Side-chain swaps in a nanobody against a Bacillales helix-turn-helix domain protein

A phenylalanine near the N terminus is the most distinctive residue of the site on this target, a helix-turn-helix domain protein from Bacillales. Its ring projects from a helix, close to an exposed strand edge. All structures and binding effects described here were inferred by computation, and none was observed experimentally.

Target sequence: MVFSEVIKKALETNGITPSELARKTGYSAQYIGDVLKGHRRWNETTLTKACDVLGLEIVIVQKPNADKVS

Starting nanobody (VHH), 122 residues: QVQLQESGGGLVQPGGSLTLSCAASGYTGRIVANGWFRQAPGKENEGVAAIDIDLGILTYADSVKGRFTISRDNAKDTVYLRMNSLKPEDTAIYYCASDIEHDETGEIEHYWGQGTQVTVSS

Here is the predicted structure of the unmutated complex.
Amino acid sequence: MVFSEVIKKALETNGITPSELARKTGYSAQYIGDVLKGHRRWNETTLTKACDVLGLEIVIVQKPNADKVS
Amino acid sequence: QVQLQESGGGLVQPGGSLTLSCAASGYTGRIVANGWFRQAPGKENEGVAAIDIDLGILTYADSVKGRFTISRDNAKDTVYLRMNSLKPEDTAIYYCASDIEHDETGEIEHYWGQGTQVTVSS
């Protein structure tokens, strides 16, 4: 899974274990393990917390609703 | 058979720009996430930029923040990486990755492209 790969590589760069990520984000080690293995999908809350711990920039893109009108 | 095909790599001077493309084909279903990764000589593979389409979330590595932009063309199942202000440190093989939800199984599977070389040198 794309975001599982993103987070695994960032863990390695930061020298942080999955267990440390779980502690720093407030999730169980099993839950973090499941998303890193691709057995569960990342959600916005979990991904945001992981990115904050790992120093990754996160951008939330709002659907453009400005203009169906020409 | 699912294929991801990167293009747009090449040789560029420091401060230059390149745009990489990754076109996906050979599936019935939808792309749910795209990512760009890179591997420099003698270094580990690292994530560069990624997009989750369902959540509407983008991520960038700190090293490319403000210089690189990930975007998509929904009409062509193509993801792009626009790279500006290129540095010698950006020299690497760049790989695209996609998570695809297949119509026939409902399963999401992860795929990699073959890579495209980007070289930034004076």
């Amino acid at each position: 899974m794309v975001f599982s790969e993103v987070i695994k590589k960032a863990l390695e760069t930061n020298g942080i274990t999955p267990s440390e990520l779980a502690r720093k984000t407030g999730y169980s080690a099993q839950y973090i393990g499941d998303v890193l293995k691709g057995h569960r999908r990342w959600n916005e809350t979990t991904l945001t917390k992981a990115c904050d711990v790992l120093g990754l920039e996160i951008v939330i893109v709002q659907k453009p609703n400005a203009d169906k009108v020409s | 058979q699912v294929q991801l095909q990167e293009s747009g790599g090449g040789l560029v001077q420091p401060g230059g720009s390149l745009t990489l493309s990754c076109a996906a084909s050979g599936y019935t279903g939808r792309i749910v996430a795209n990512g760009w990764f890179r591997q420099a000589p003698g270094k580990e593979n690292e994530g560069v930029a990624a997009i989750d389409i369902d959540l509407g979330i983008l991520t960038y590595a700190d090293s490319v923040k403000g210089r690189f932009t990930i975007s998509r063309d929904n009409a062509k199942d193509t993801v792009y990486l626009r790279m500006n202000s290129l540095k010698p440190e950006d020299t690497a093989i760049y790989y695209c990755a996609s998570d695809i939800e297949h119509d026939e199984t409902g399963e999401i599977e992860h795929y990699w492209g073959q890579g495209t070389q980007v070289t930034v040198s004076s």

Residues are numbered sequentially along each chain, without an antibody numbering scheme. At the start, nanobody A33, A50, D52 and T59 surrounded that phenylalanine, target F3. CDR2 ran alongside the target strand from E57 to V61, while CDR3 covered target M1 and V2. Each step applied one or more swaps to the current lead, the best design so far, and was compared with it.

In step 1, D99Y was predicted to bind far more weakly and was dropped. In CDR3, D99 had rested against target M1 and V2 and hydrogen-bonded to the V2 backbone. The variant could not be placed reliably on the target. A bulky ring probably could not replace a short carboxylate suited to accepting a backbone hydrogen bond.

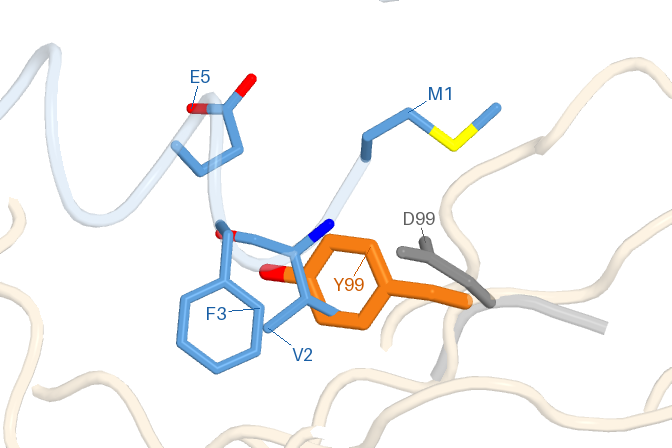
D99Y overlaid on the earlier design's pose near target M1, V2, F3 and E5, with the old side chain gray, the new one orange and target residues blue. Only one of the repeated predictions is pictured each time, with dashes for its possible hydrogen bonds; the text counts only contacts that most of the models share.

Step 2, V32Y + L58P, gave far weaker predicted binding and was discarded. V32 in CDR1 had only grazed target R41, whereas L58 in CDR2 had shared a backbone hydrogen bond with target V59 and leaned on V59 and V61. No dependable complex emerged. Proline lacks an amide hydrogen and may have disrupted the strand pairing, although the tyrosine could also have contributed.

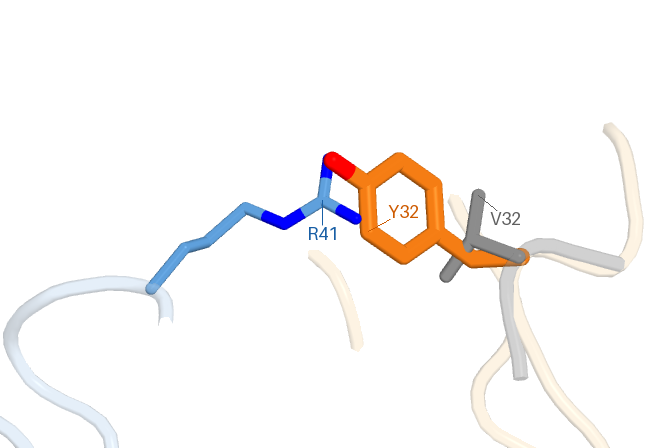
V32Y overlaid on the earlier design's pose, beside target R41.

With L58M + I108R, in step 3, the nanobody was predicted to bind more tightly, and this became the current lead. The flexible, hydrophobic M58 preserved leucine's backbone bond and side-chain contacts. In CDR3, R108 lay against target M1 and R41 as isoleucine had, but brought a positive charge near R41. Nanobody R30 no longer approached R41, easing one repulsion, while nanobody D52 lost its salt bridge to it. These mixed changes did not clearly explain the gain or assign it to either swap.

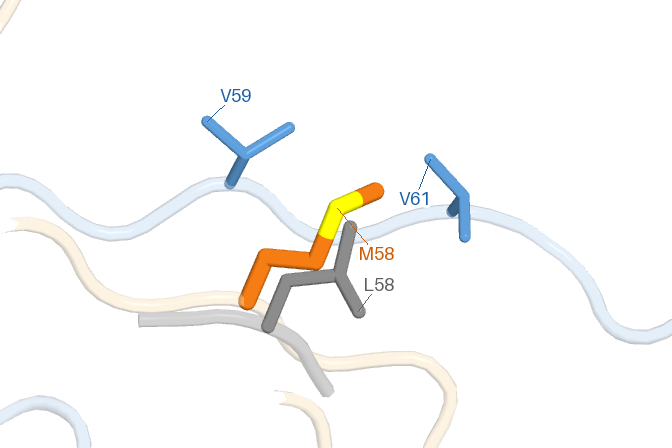
L58M with target V59 and V61.

Step 4 introduced A50Y + L55S, which was predicted to bind much more weakly and was not kept. These CDR2 residues had touched target F3 and N43, respectively, and the variant's position was uncertain. Tyrosine may have crowded F3, or serine may have been too small to cover N43.

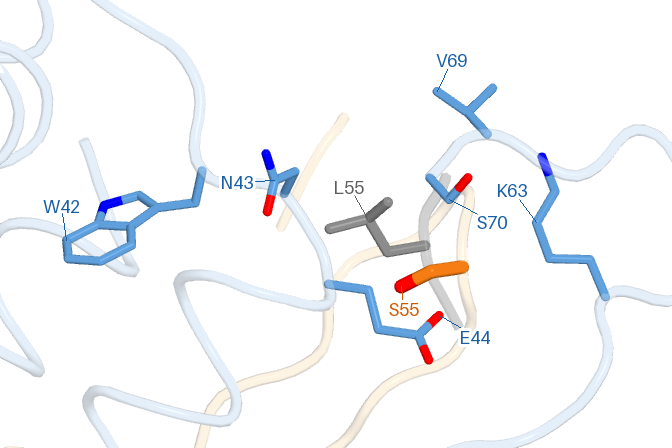
L55S overlaid on the earlier design's pose, with target W42, N43, E44 and K63.

For L55Y + R108T, step 5, predicted binding was far weaker, so the current lead stood. Y55 still met target N43, but the shorter T108 retained only M1 and lost R41. Nanobody M58 also slipped off target V59. Recovery of the salt bridge between nanobody D52 and target R41 evidently did not compensate.

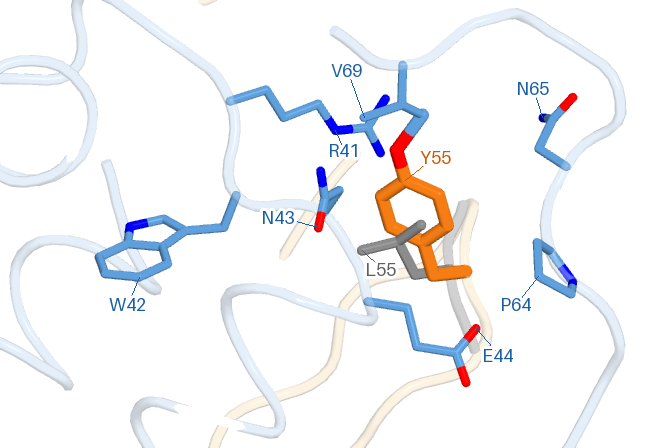
L55Y among target R41, W42, N43 and E44.

Step 6, L55V + D99G, was set aside as a design predicted to bind far more weakly. No reliable arrangement was found. Valine shortened the side chain facing target N43, and glycine removed the one at target M1 and V2. The latter fitted a need for aspartate suggested by step 1, but was not tested alone.

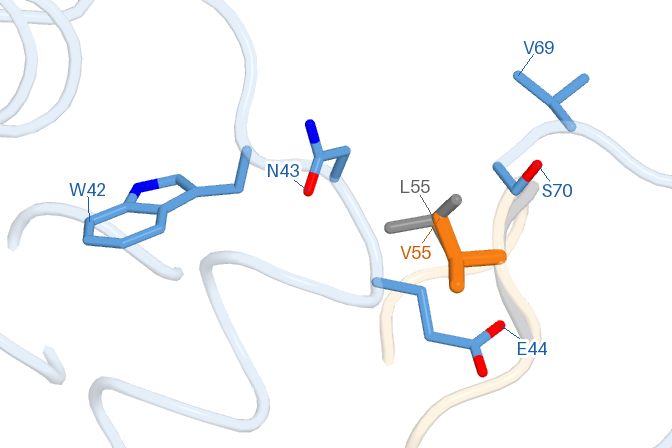
L55V overlaid on the earlier design's pose, near target W42, N43 and E44.

I57R + S98G followed in step 7, with much weaker predicted binding, and was rejected. I57 in CDR2 had nestled among target E44, L47 and I58, while S98 in CDR3 had only brushed target V2. The complex was poorly defined. A charge in that largely hydrophobic patch was plausibly costly, though glycine may also have loosened CDR3.

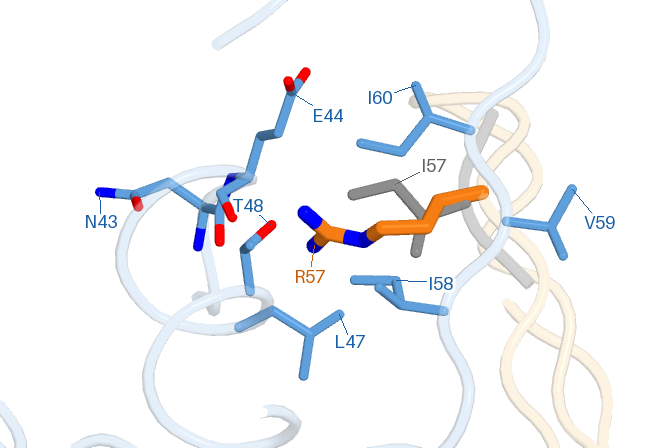
I57R overlaid on the earlier design's pose, with target E44, L47, I58 and I60.

In step 8, A33Y + D52N was predicted to bind far more weakly and went no further. A33 in CDR1 had sat against target V2 and F3, and D52 against F3. The variant found no convincing placement. Tyrosine probably exceeded the space available to alanine, but removing the aspartate's charge could have mattered too.

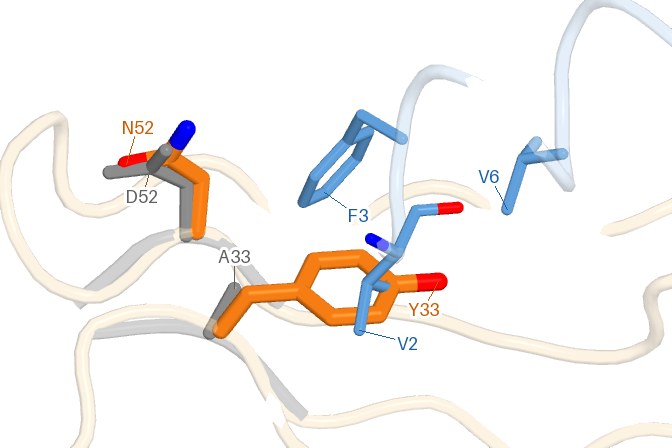
A33Y + D52N overlaid on the earlier design's pose, by target V2, F3 and V6.

Step 9 made the single swap T59R, for which predicted binding was far weaker, and it was not retained. T59 in CDR2 had bordered target F3, and with arginine the complex could not be modelled confidently. The space beside the ring seemed to suit a compact, neutral side chain better than a long, charged one.

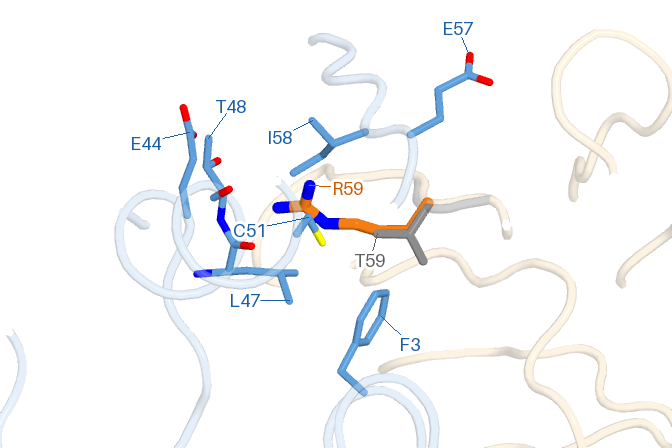
T59R overlaid on the earlier design's pose, near target F3, L47, C51 and I58.

G56R, in step 10, was predicted to bind more tightly and became the current lead. Glycine at this CDR2 position had offered only a backbone hydrogen bond to target V61. Arginine kept that bond and laid its side chain against target V61 and K63. Because K63 is also positive, the gain probably came from contact along the arginine's hydrocarbon stem rather than from charge pairing.

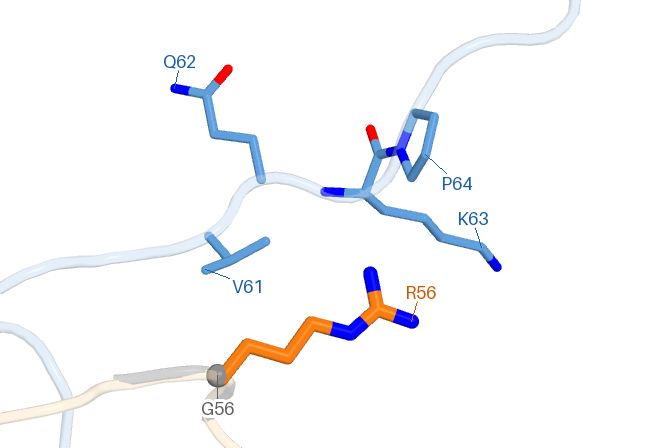
G56R alongside target V61, Q62, K63 and P64.

Step 11, N34G + H110E, gave tighter predicted binding, and both swaps were carried forward. CDR1 position 34 only skimmed target V2 before and after. In CDR3, H110 had touched target M1 and V2 and bonded to the V2 backbone, whereas E110 touched M1 and bonded to the M1 backbone. Nanobody M58 also regained contact with target V61. A carboxylate may suit the target's N terminus despite the like charge of nearby target E5, but the two swaps were not separated.

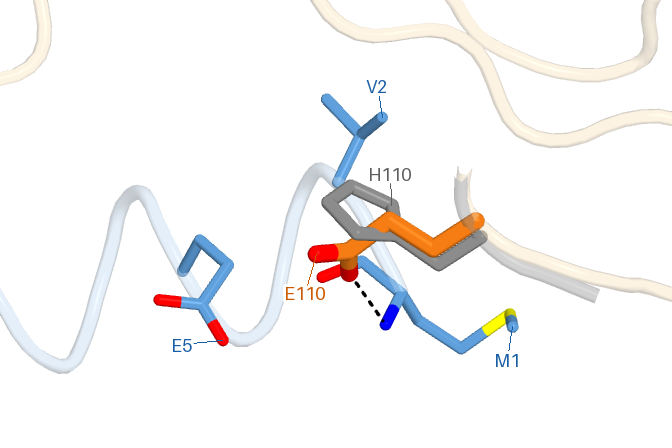
H110E with target M1, V2 and E5.

The pair in step 12, D54N + R108S, was predicted to bind more weakly and was dropped. D54 in CDR2 had by then no persistent target contact, and N54 only grazed target R41. S108 hardly reached target M1 and R41, and nanobody A33 lost target V2. The reduced reach at 108 was a plausible cause.

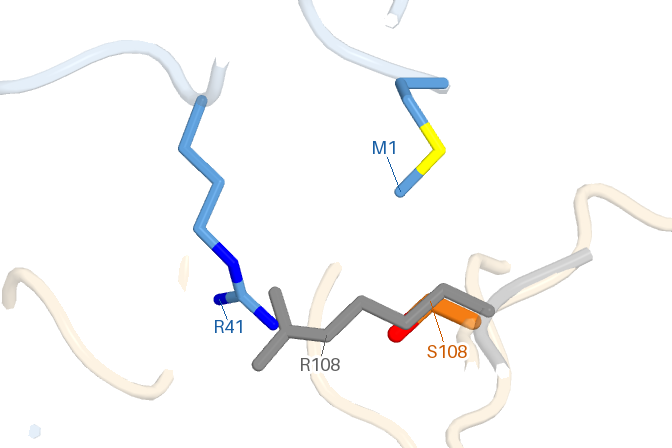
R108S beside target M1 and R41.

Step 13, S98T, left predicted binding essentially unchanged, and the current lead stayed. Both side chains were marginal to target V2, so the added methyl group apparently had little to engage. Nanobody A33 again lost V2, suggesting that this contact mattered little by itself.

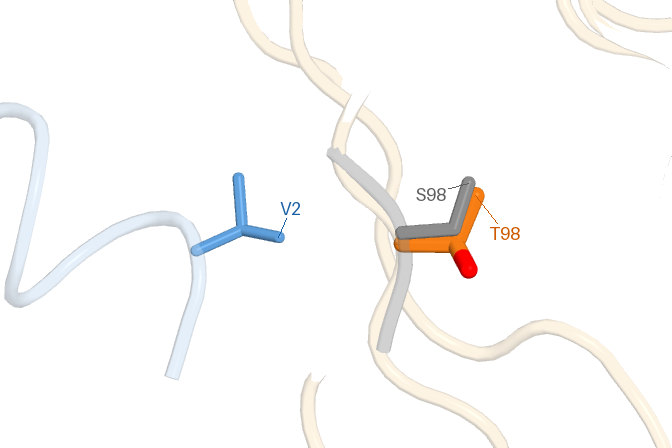
S98T next to target V2.

D52Y + R108Q, step 14, was predicted to bind far more weakly and was not adopted. Y52 still touched target F3, while Q108 kept target M1 but lost R41. As in steps 5 and 12, poorer coverage of R41 accompanied the decline, although the larger residue at 52 may have shared responsibility.

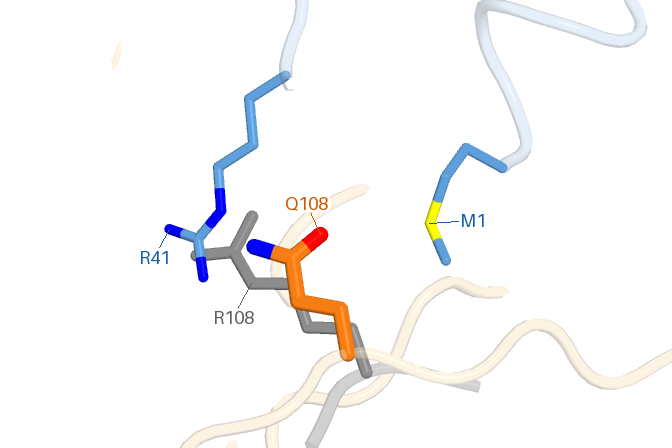
R108Q with target M1 and R41.

In step 15, I51V + L55I yielded far weaker predicted binding and was discarded. CDR2 position 51 remained at the fringe of target F3, and I55 still met target N43. The contacts did not explain so large a loss from such conservative swaps.

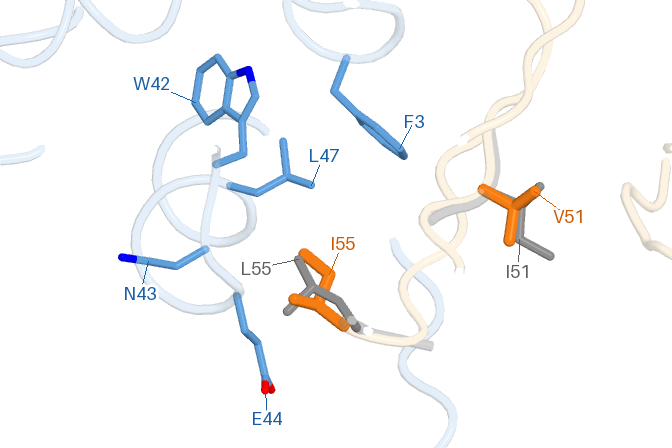
I51V + L55I near target F3, W42, N43, E44 and L47.

Step 16, D54I + S98G, was predicted to bind much more weakly and was not kept. Neither residue at 54 held a lasting target contact, and position 98 stayed peripheral to target V2. The contacts offered no explanation, though S98G also featured in step 7, and glycine might have destabilized the base of CDR3.

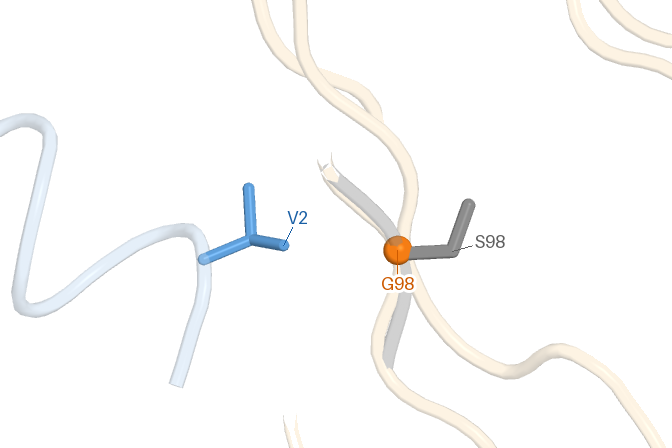
S98G beside target V2.

The best design overall was that of step 11, carrying N34G + G56R + L58M + I108R + H110E. It was predicted to bind far more tightly than the start, with a confidently modelled interface.

Final sequence: QVQLQESGGGLVQPGGSLTLSCAASGYTGRIVAGGWFRQAPGKENEGVAAIDIDLRIMTYADSVKGRFTISRDNAKDTVYLRMNSLKPEDTAIYYCASDIEHDETGEREEYWGQGTQVTVSS

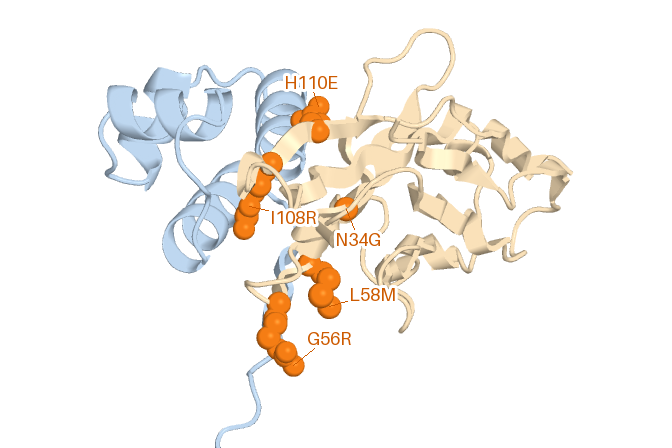
The final complex, with the target pale blue, the nanobody pale orange and side chains that differ from the start as orange spheres.

Against this target, the predictions favored compact side chains around target F3, namely nanobody A33, A50, D52 and T59. They favored backbone pairing of nanobody 56, 58 and 60 with target V61, V59 and E57, supported by a long side chain at 56, hydrophobic residues at 57 and 58, and leucine at 55 against target N43. At the target's N terminus, they favored the hydrogen-bond acceptors D99 and E110, with R108 long enough to span target M1 and R41. Framework F37, N45 and W112, which met the target's first helix, were never varied.

The predictions disfavored bulky residues around target F3 and tyrosine at nanobody 99. They also argued against proline at 58, arginine at 57, replacement of L55, glycine at 98 or 99, and short or neutral polar residues at 108. Of these cautions, only D99Y and T59R were tested alone, so the others remain inferences from paired swaps.